# Mutating a minibinder against a flavodoxin domain

The target was a flavodoxin domain-containing protein from Bacillota, and the starting design was a 63-residue minibinder with three helices.

Target sequence: MSNIIIYGSHYGTTKQYAKELSRRTNIEAISFKNVKEINDYDNIIYLGGLYAGGVLGMSKTIKKLNNIVNKKIIIVTVGLSDPMDEVNKNNIRNNIKKQISKEIFEKAKIFHLRGGIDYSKLNFKHKTMMKLLYNAVKNLPKEKQTAEDRAMIETYNQKVNFVDFSSLDKIINEI

Starting binder: GDEEKKALAALAKKLVKEFKKTLKEVTDPDDKALIQERIDALENGAGISKVAATYLNVVMQRQ

Predicted starting complex, target first:
């Protein structure tokens, strides 16, 4: 049984999760940019950071699969918003449905993990934009706040790390 | 007030500019369609909070 871990991230917490999963399982972890023959593997574990286009690198990578009948597909997302929030989970899953085929979506096991952010590493442009976004949402009534609004408020101007490697236990059980 | 509405409109324009930059850098048509949805929402007057999370994750991915 051949396994591969593929990750969509250059830096950051998505890559940290991928490297830790690789260490615990002895499965090779490779960037989605370097994947050549995904169809040679029986079990595919894709970890991707969330961005404006959904799960980074997932669409191009998963489109390379041409037969999934005997394959196991695990998709792991990493975002800053609360992964236990049902509206957040549903929004992520709805975007995933737009990035991969219905057949693959229905077969995949999907997990949502939380990353982190360090405002001291932001350049001036990003810091300015984050300040404007924070000011736009900070006074919203709590019943109108999304999980993403709460993540913005909770983490604003801080160094916050929500990485929890124990969250990989459930994923390892599915490998 | 009117000044708050002007500030939110200016912020929406800044977000649209950033997402249009991302749209030029991305090649996958399904990912581009998701980015375009965020641009359309902002241009149709959707609240900032609906798209703020997308930018937050973009910033997170750069670390």
């Amino acid at each position: 049984m051949s396994n591969i871990i593929i990750y969509g991230s250059h830096y950051g917490t998505t890559k940290q999760y991928a490297k830790e999963l690789s260490r615990r399982t002895n499965i090779e972890a490779i960037s989605f940019k370097n994947v050549k023959e995904i169809n040679d593997y029986d079990n595919i574990i894709y970890l991707g950071g969330l961005y404006a286009g959904g799960v980074l690198g997932m669409s191009k990578t998963i489109k390379k699969l041409n037969n999934i009948v005997n394959k196991k597909i695990i998709i792991v997302t990493v975002g800053l918003s609360d992964p236990m929030d049902e509206v957040n989970k549903n929004n992520i899953r709805n975007n995933i449905k737009k990035q991969i085929s219905k057949e693959i979506f229905e077969k995949a096991k999907i997990f949502h993990l939380r990353g982190g952010i360090d405002y001291s590493k932001l350049n001036f442009k990003h810091k300015t934009m984050m300040k404007l976004l924070y000011n736009a949402v900070k006074n919203l009534p709590k019943e109108k706040q999304t999980a993403e609004d709460r993540a913005m408020i909770e983490t604003y101007n801080q160094k916050v790390n929500f990485v929890d490697f124990s969250s990989l236990d459930k994923i390892i059980n599915e490998i | 007030g009117d000044e708050e509405k002007k500030a939110l409109a200016a912020l929406a324009k800044k977000l649209v500019k950033e997402f249009k930059k991302t749209l030029k850098e991305v090649t996958d048509p399904d990912d581009k369609a998701l980015i375009q949805e965020r641009i359309d929402a902002l241009e149709n007057g959707a609240g900032i909070s609906k798209v703020a999370a997308t930018y937050l994750n973009v910033v997170m991915q750069r670390q």

The binder's third helix lay against a largely nonpolar target surface that included L50, Y51, L80, M129, M130 and L133. Its first helix rested on the target helix carrying K125 and L132. Its second helix and the preceding loop offered acidic side chains to target K63 and K98.

All structures and binding changes described here were computed, and none was confirmed by measurement. Each step mutated the best design so far, called the reference, and was compared with it.

## Step 1: L56Y/Q63S

L56Y/Q63S gave a far worse predicted binder. In helix 3, binder L56 had rested against target L80 and M130. The larger tyrosine also reached target I117 and M152 and hydrogen-bonded to A151 and T155, but the pose shifted. At the binder's tail, serine lost the hydrogen bond from Q63 to the backbone of target D118. Either mutation could have been responsible.

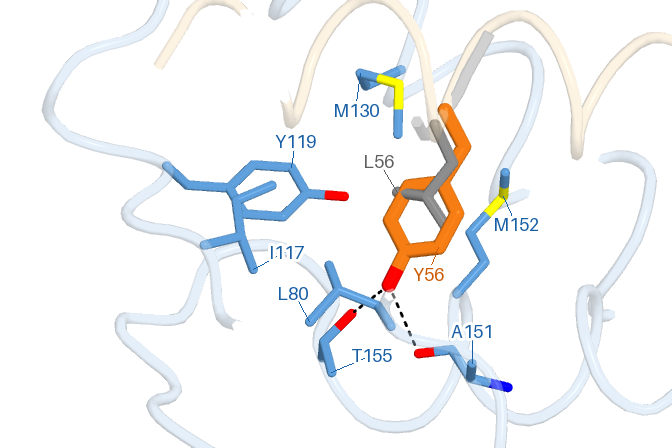
L56Y near target L80, M130, A151 and T155, with the old side chain gray, the new one orange and target residues blue. The close-ups each come from a single predicted structure, whose polar contacts are dashed; a bond that most other predictions lack is treated as absent in the text.

## Step 2: R38K

Introducing R38K left predicted affinity about where it was, and the reference stood. The helix 2 arginine had only grazed target A52 and N95, and lysine grazed A52 alone. Keeping the charge at such a marginal contact probably changed little.

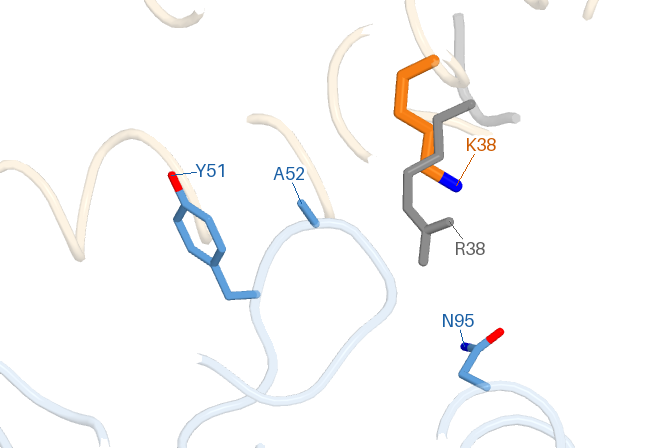
R38K beside target Y51, A52 and N95.

## Step 3: E18T/M60E

With E18T/M60E, the modelled complex weakened. Binder position 18, in helix 1, traded a salt bridge with target K125 for contact with L132. In helix 3, E60 still met target L80, but placed a charge against a nonpolar side chain. Both changes were plausible costs, and this step could not separate them.

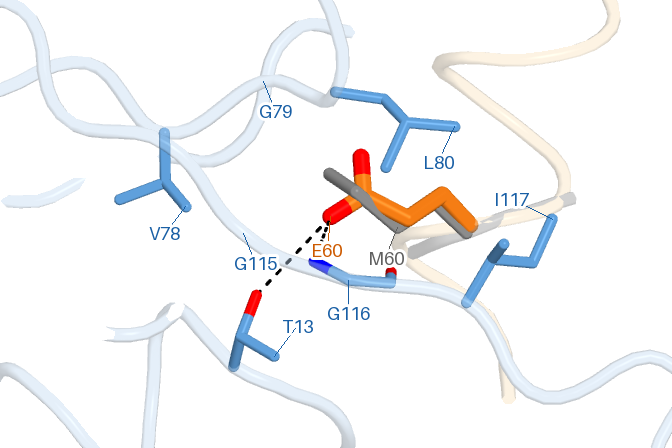
M60E among target G79, L80 and I117.

## Step 4: P29S

The complex bearing P29S was predicted to be looser than the reference. Proline, at the start of helix 2, had merely brushed target K63, and serine made no lasting contact. Proline often suits a helix's first turn, so the cost may have come from backbone shape.

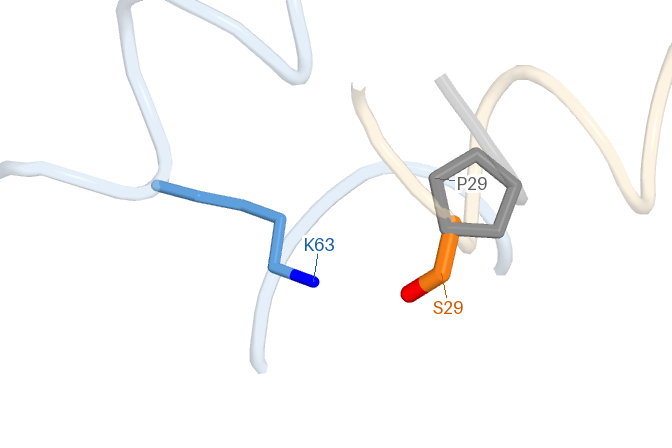
P29S near target K63.

## Step 5: Y55L

Y55L was worth a look, because it improved predicted binding, becoming the reference. The helix 3 tyrosine had hydrogen-bonded to target H126 while lying against M129, M130 and L133. Leucine kept those nonpolar partners, and binder E18 picked up a hydrogen bond to target H126. A smaller aliphatic side chain may have fitted this greasy patch more easily.

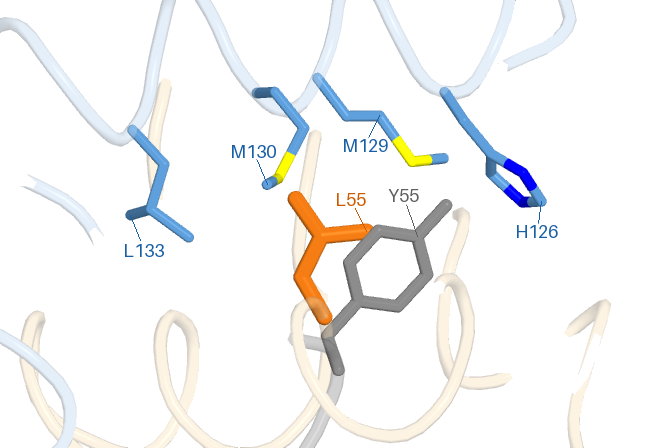
Y55L against target H126, M129, M130 and L133.

## Step 6: T22I

T22I made a far worse binder in the prediction. In helix 1, threonine had both touched target Y51 and hydrogen-bonded to it. Isoleucine, lacking a hydroxyl, kept only the packing, and binder F19 lost the same ring. The missing bond or the extra bulk may have unsettled this region.

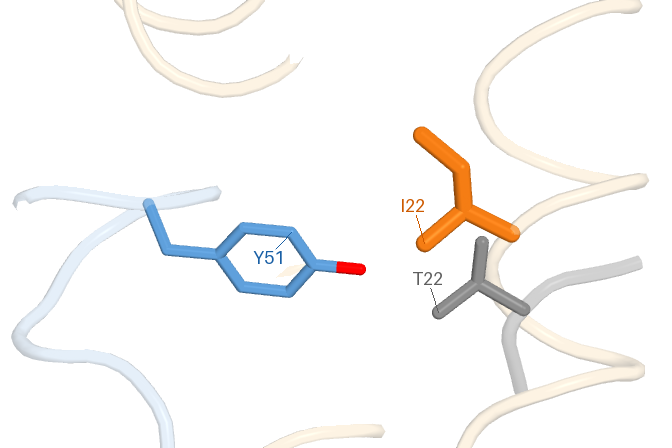
T22I beside target Y51.

## Step 7: T54L

Introducing T54L raised predicted affinity, and it was carried forward with Y55L. Neither the reference's threonine nor the new leucine held a steady target contact from this helix 3 position. Elsewhere, binder L15 gained target M129, and binder D31 replaced T22 as a hydrogen-bond partner of target Y51. The benefit was presumably indirect, perhaps through leucine's preference for helices or better packing within the binder.

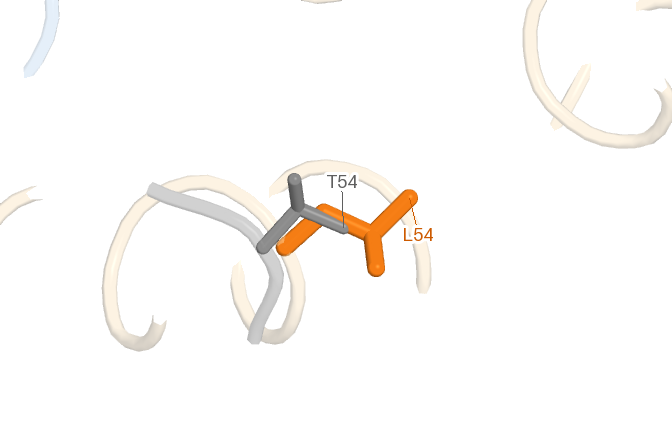
T54L, with no target residue close enough to draw.

## Step 8: G47P

Owing to G47P, the computed complex weakened. This binder loop position had no stable contact with the target before or after, yet binder D31 lost its hydrogen bonds to target Y51 and S59. Glycine permits backbone angles that proline forbids, so a stiffer turn may have repositioned the helices.

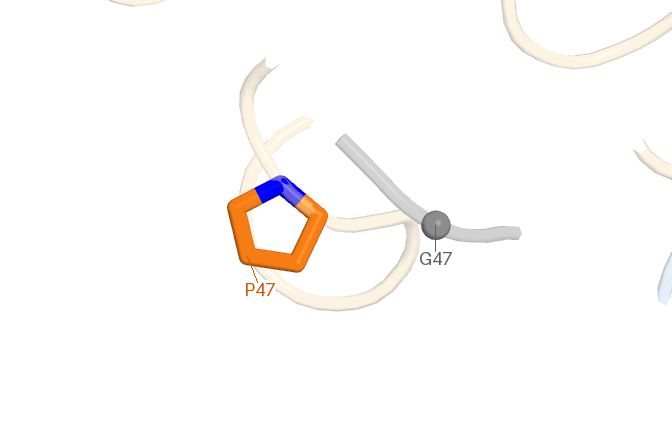
G47P, with no target residue within drawing range.

## Step 9: L34V

The modelled complex carrying L34V was likely looser than the reference. From helix 2, leucine had spanned target G53, N95, K98 and Q99, whereas valine reached only G53 and K98. Shorter reach was a plausible cause, as was valine's poorer fit in helices.

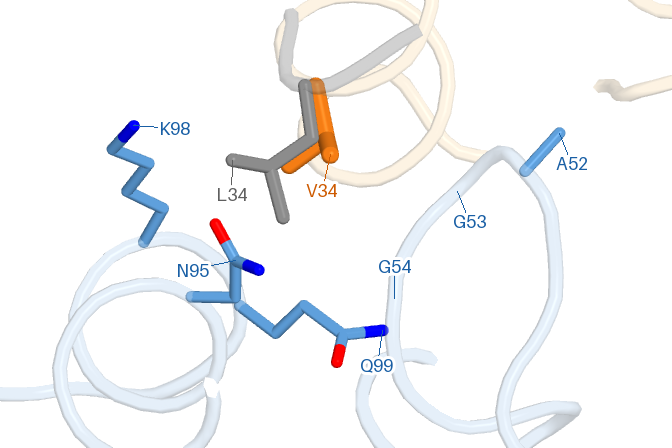
L34V near target G53, N95, K98 and Q99.

## Step 10: E18Y/N57H

E18Y/N57H was worth a look, because it impaired predicted binding. Binder E18 had formed a salt bridge with target K125 and a hydrogen bond with H126, and tyrosine found no steady partner in their place. In helix 3, H57 kept asparagine's contact with target Y51, adding L50 and a hydrogen bond to the A52 backbone. The losses at binder position 18 may have outweighed those gains.

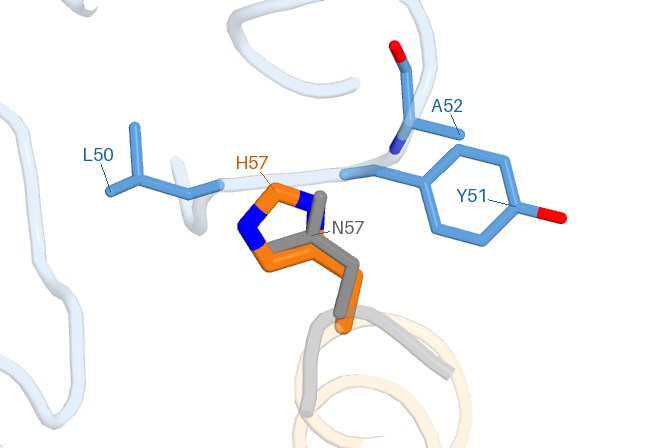
N57H beside target L50, Y51 and A52.

## Step 11: M60V

M60V brought no clear change in predicted binding and was not kept. Valine leaned on target L80 as methionine had. A smaller nonpolar side chain was apparently enough here, whereas the earlier variant that included a charged one had fared worse.

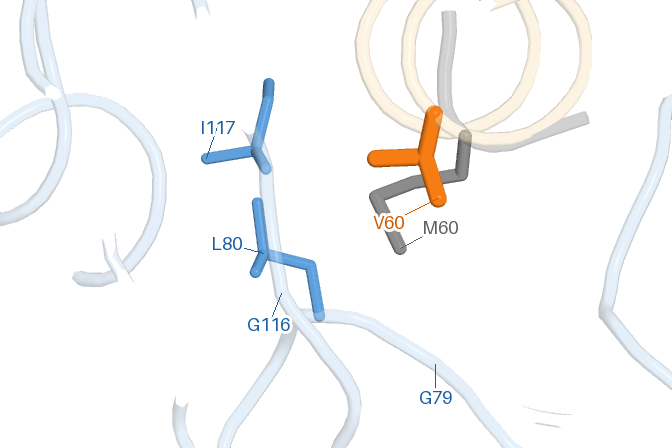
M60V near target G79, L80, G116 and I117.

## Step 12: L55V

Introducing L55V roughly preserved computed affinity, so leucine stayed. Valine kept target L133 but no longer reached M129 or M130. Together with step 5, this suggested that a modest aliphatic side chain mattered more here than covering the whole patch.

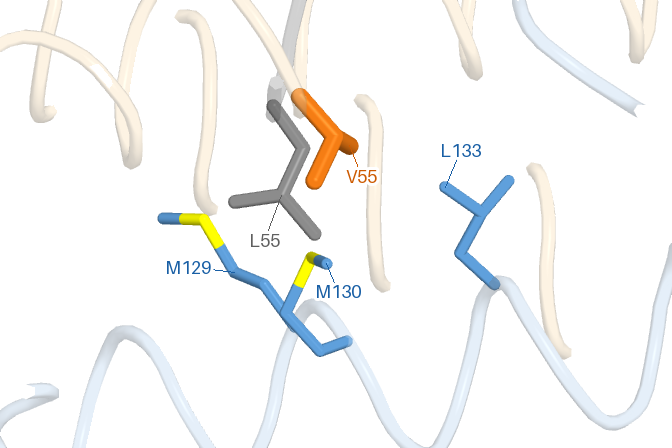
L55V facing target M129, M130 and L133.

## Step 13: L15K

With L15K, the predicted complex weakened sharply. The helix 1 leucine had sat against target M129. The variant could not be placed reliably on the target, so its contacts were unknown. A charge at this hydrophobic position may have disrupted the interface, the binder's own packing, or both.

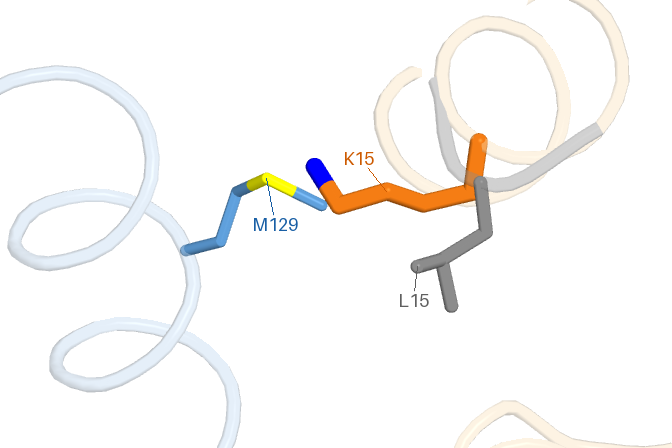
L15K near target M129, with the variant laid onto the earlier design's pose.

## Step 14: L34K

The complex with L34K was expected to be looser than the reference. Lysine held none of leucine's contacts with target G53, N95, K98 and Q99, and may have been repelled by K98. With valine also falling short, the site appeared to favor both length and nonpolar character in this pose.

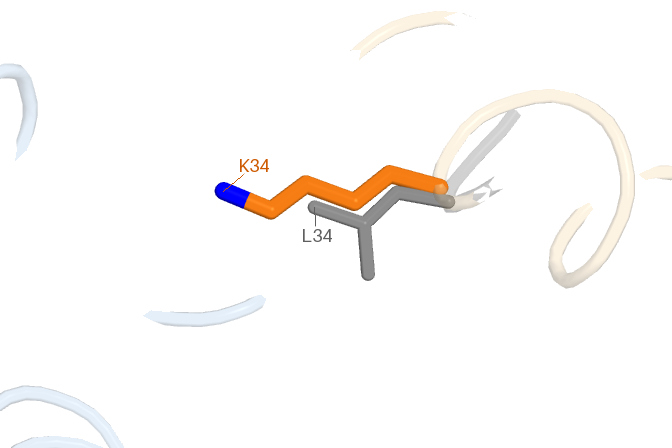
L34K, with the old binder laid onto the new pose and no target residue close enough to draw.

## Step 15: R38M/N57H

R38M/N57H deserved attention, because it improved predicted binding, joining Y55L and T54L in the reference. Binder R38 had hydrogen-bonded to the backbone of target A52, while methionine only skimmed target M129 and L133. Binder H57 now bonded to that backbone and to target E148, and extended asparagine's packing on target Y51 to L50.

The pose shifted, bringing binder L11 onto target A136 and binder L15 onto target L132 and L133. N57H had also appeared in the losing pair of step 10, and neither mutation was tried alone, so the credit belonged to the combination.

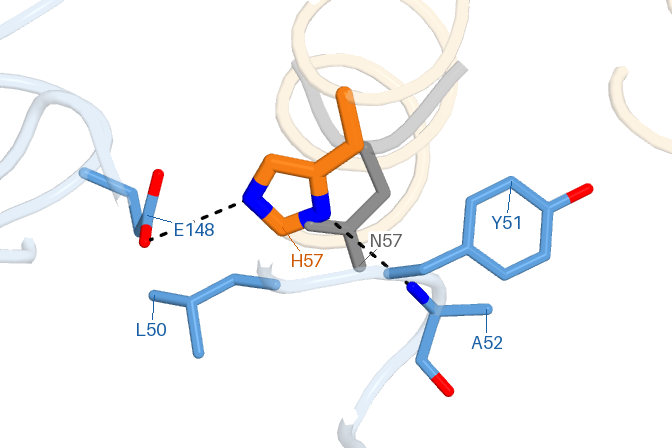
N57H among target L50, Y51, A52 and E148.

## Step 16: R62G

R62G produced a far worse predicted binder. The arginine at the end of helix 3 had only lightly touched target Y11 and H126, and losing those contacts hardly explained so large a drop. Glycine's flexibility may have frayed the helix end.

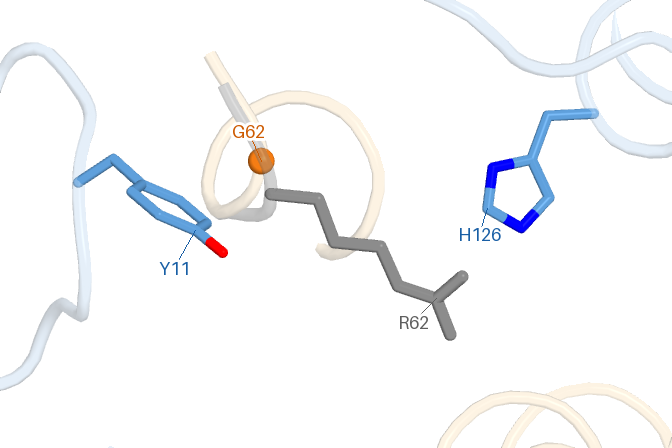
R62G near target Y11 and H126.

## Step 17: L8R/Q63W

Introducing L8R/Q63W greatly lowered predicted affinity. In helix 1, leucine had brushed target L140, and arginine made no lasting contact. At the tail, tryptophan kept glutamine's packing on target D118 and K121 and spread onto T13, G116 and I117, but lost the hydrogen bond to the D118 backbone. That loss echoed step 1, although a second mutation clouded both cases.

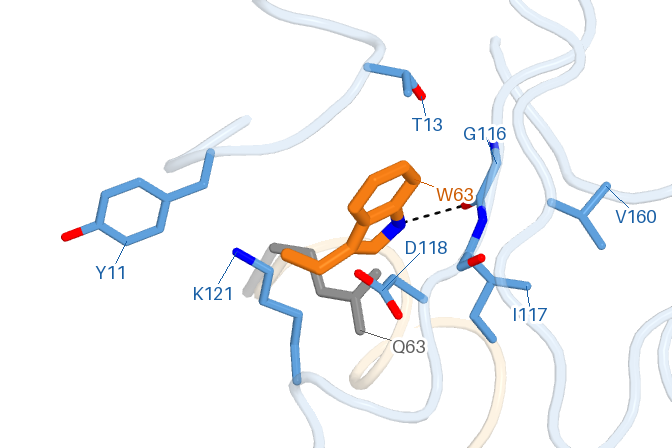
Q63W beside target T13, G116, I117, D118 and K121.

## Step 18: R62K

With R62K, the modelled complex held about as before, and the reference was unchanged. Lysine grazed target Y11 and H126 just as arginine had. Set beside glycine, this suggested that either long, positive, helix-friendly residue could serve.

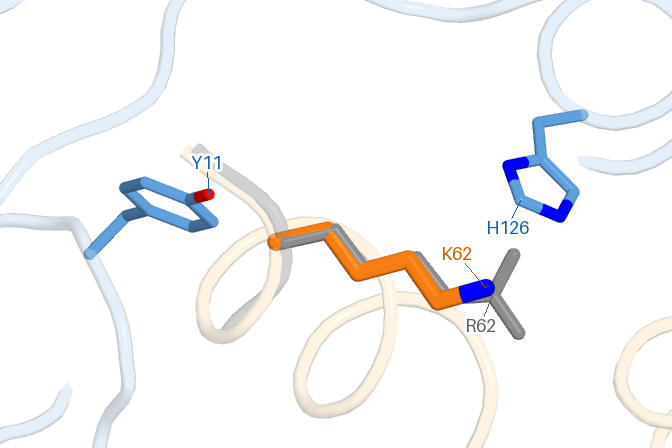
R62K near target Y11 and H126.

## The final design

The best design was the reference from step 15, carrying R38M/T54L/Y55L/N57H. It was predicted to bind far better than the start, with a confidently modelled interface.

Final binder: GDEEKKALAALAKKLVKEFKKTLKEVTDPDDKALIQEMIDALENGAGISKVAALLLHVVMQRQ

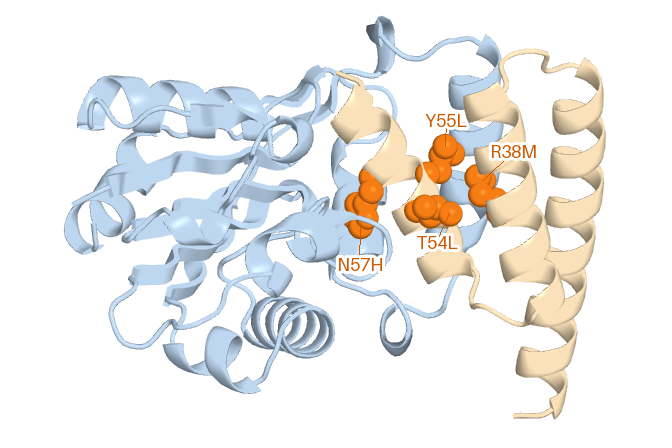
The whole final complex, with the target pale blue, the binder pale orange and side chains that differ from the start as orange spheres.

## What this target wants from a binder

The predictions favored a nonpolar face against target M129, M130, L132 and L133. Binder L15, F19 and L55 supplied much of it, and at position 55 leucine beat tyrosine while valine did about as well as leucine. Binder L56 and M60 covered target L80, with valine tolerated at 60.

Around that face, the favored design used well-placed polar groups. Binder H57, introduced together with M38, lay against target L50 and Y51 and hydrogen-bonded to target A52 and E148, while binder Q63 reached the backbone of target D118. Before the final shift in pose, the predictions also preferred binder T22 beside target Y51 and binder L34 beside target K98. At binder positions with little direct contact, they favored proline at 29, glycine at 47, leucine at 54, and arginine or lysine at 62.

The predictions argued against lysine at binder positions 15 and 34, valine at 34, isoleucine at 22, proline in the loop at 47 and glycine in the helix at 62. More tentatively, since these came in pairs, they disfavored a charge at 8 or 60, tyrosine at 56, and replacing E18 or Q63. Bigger side chains that touched more of the target did not reliably improve predicted binding.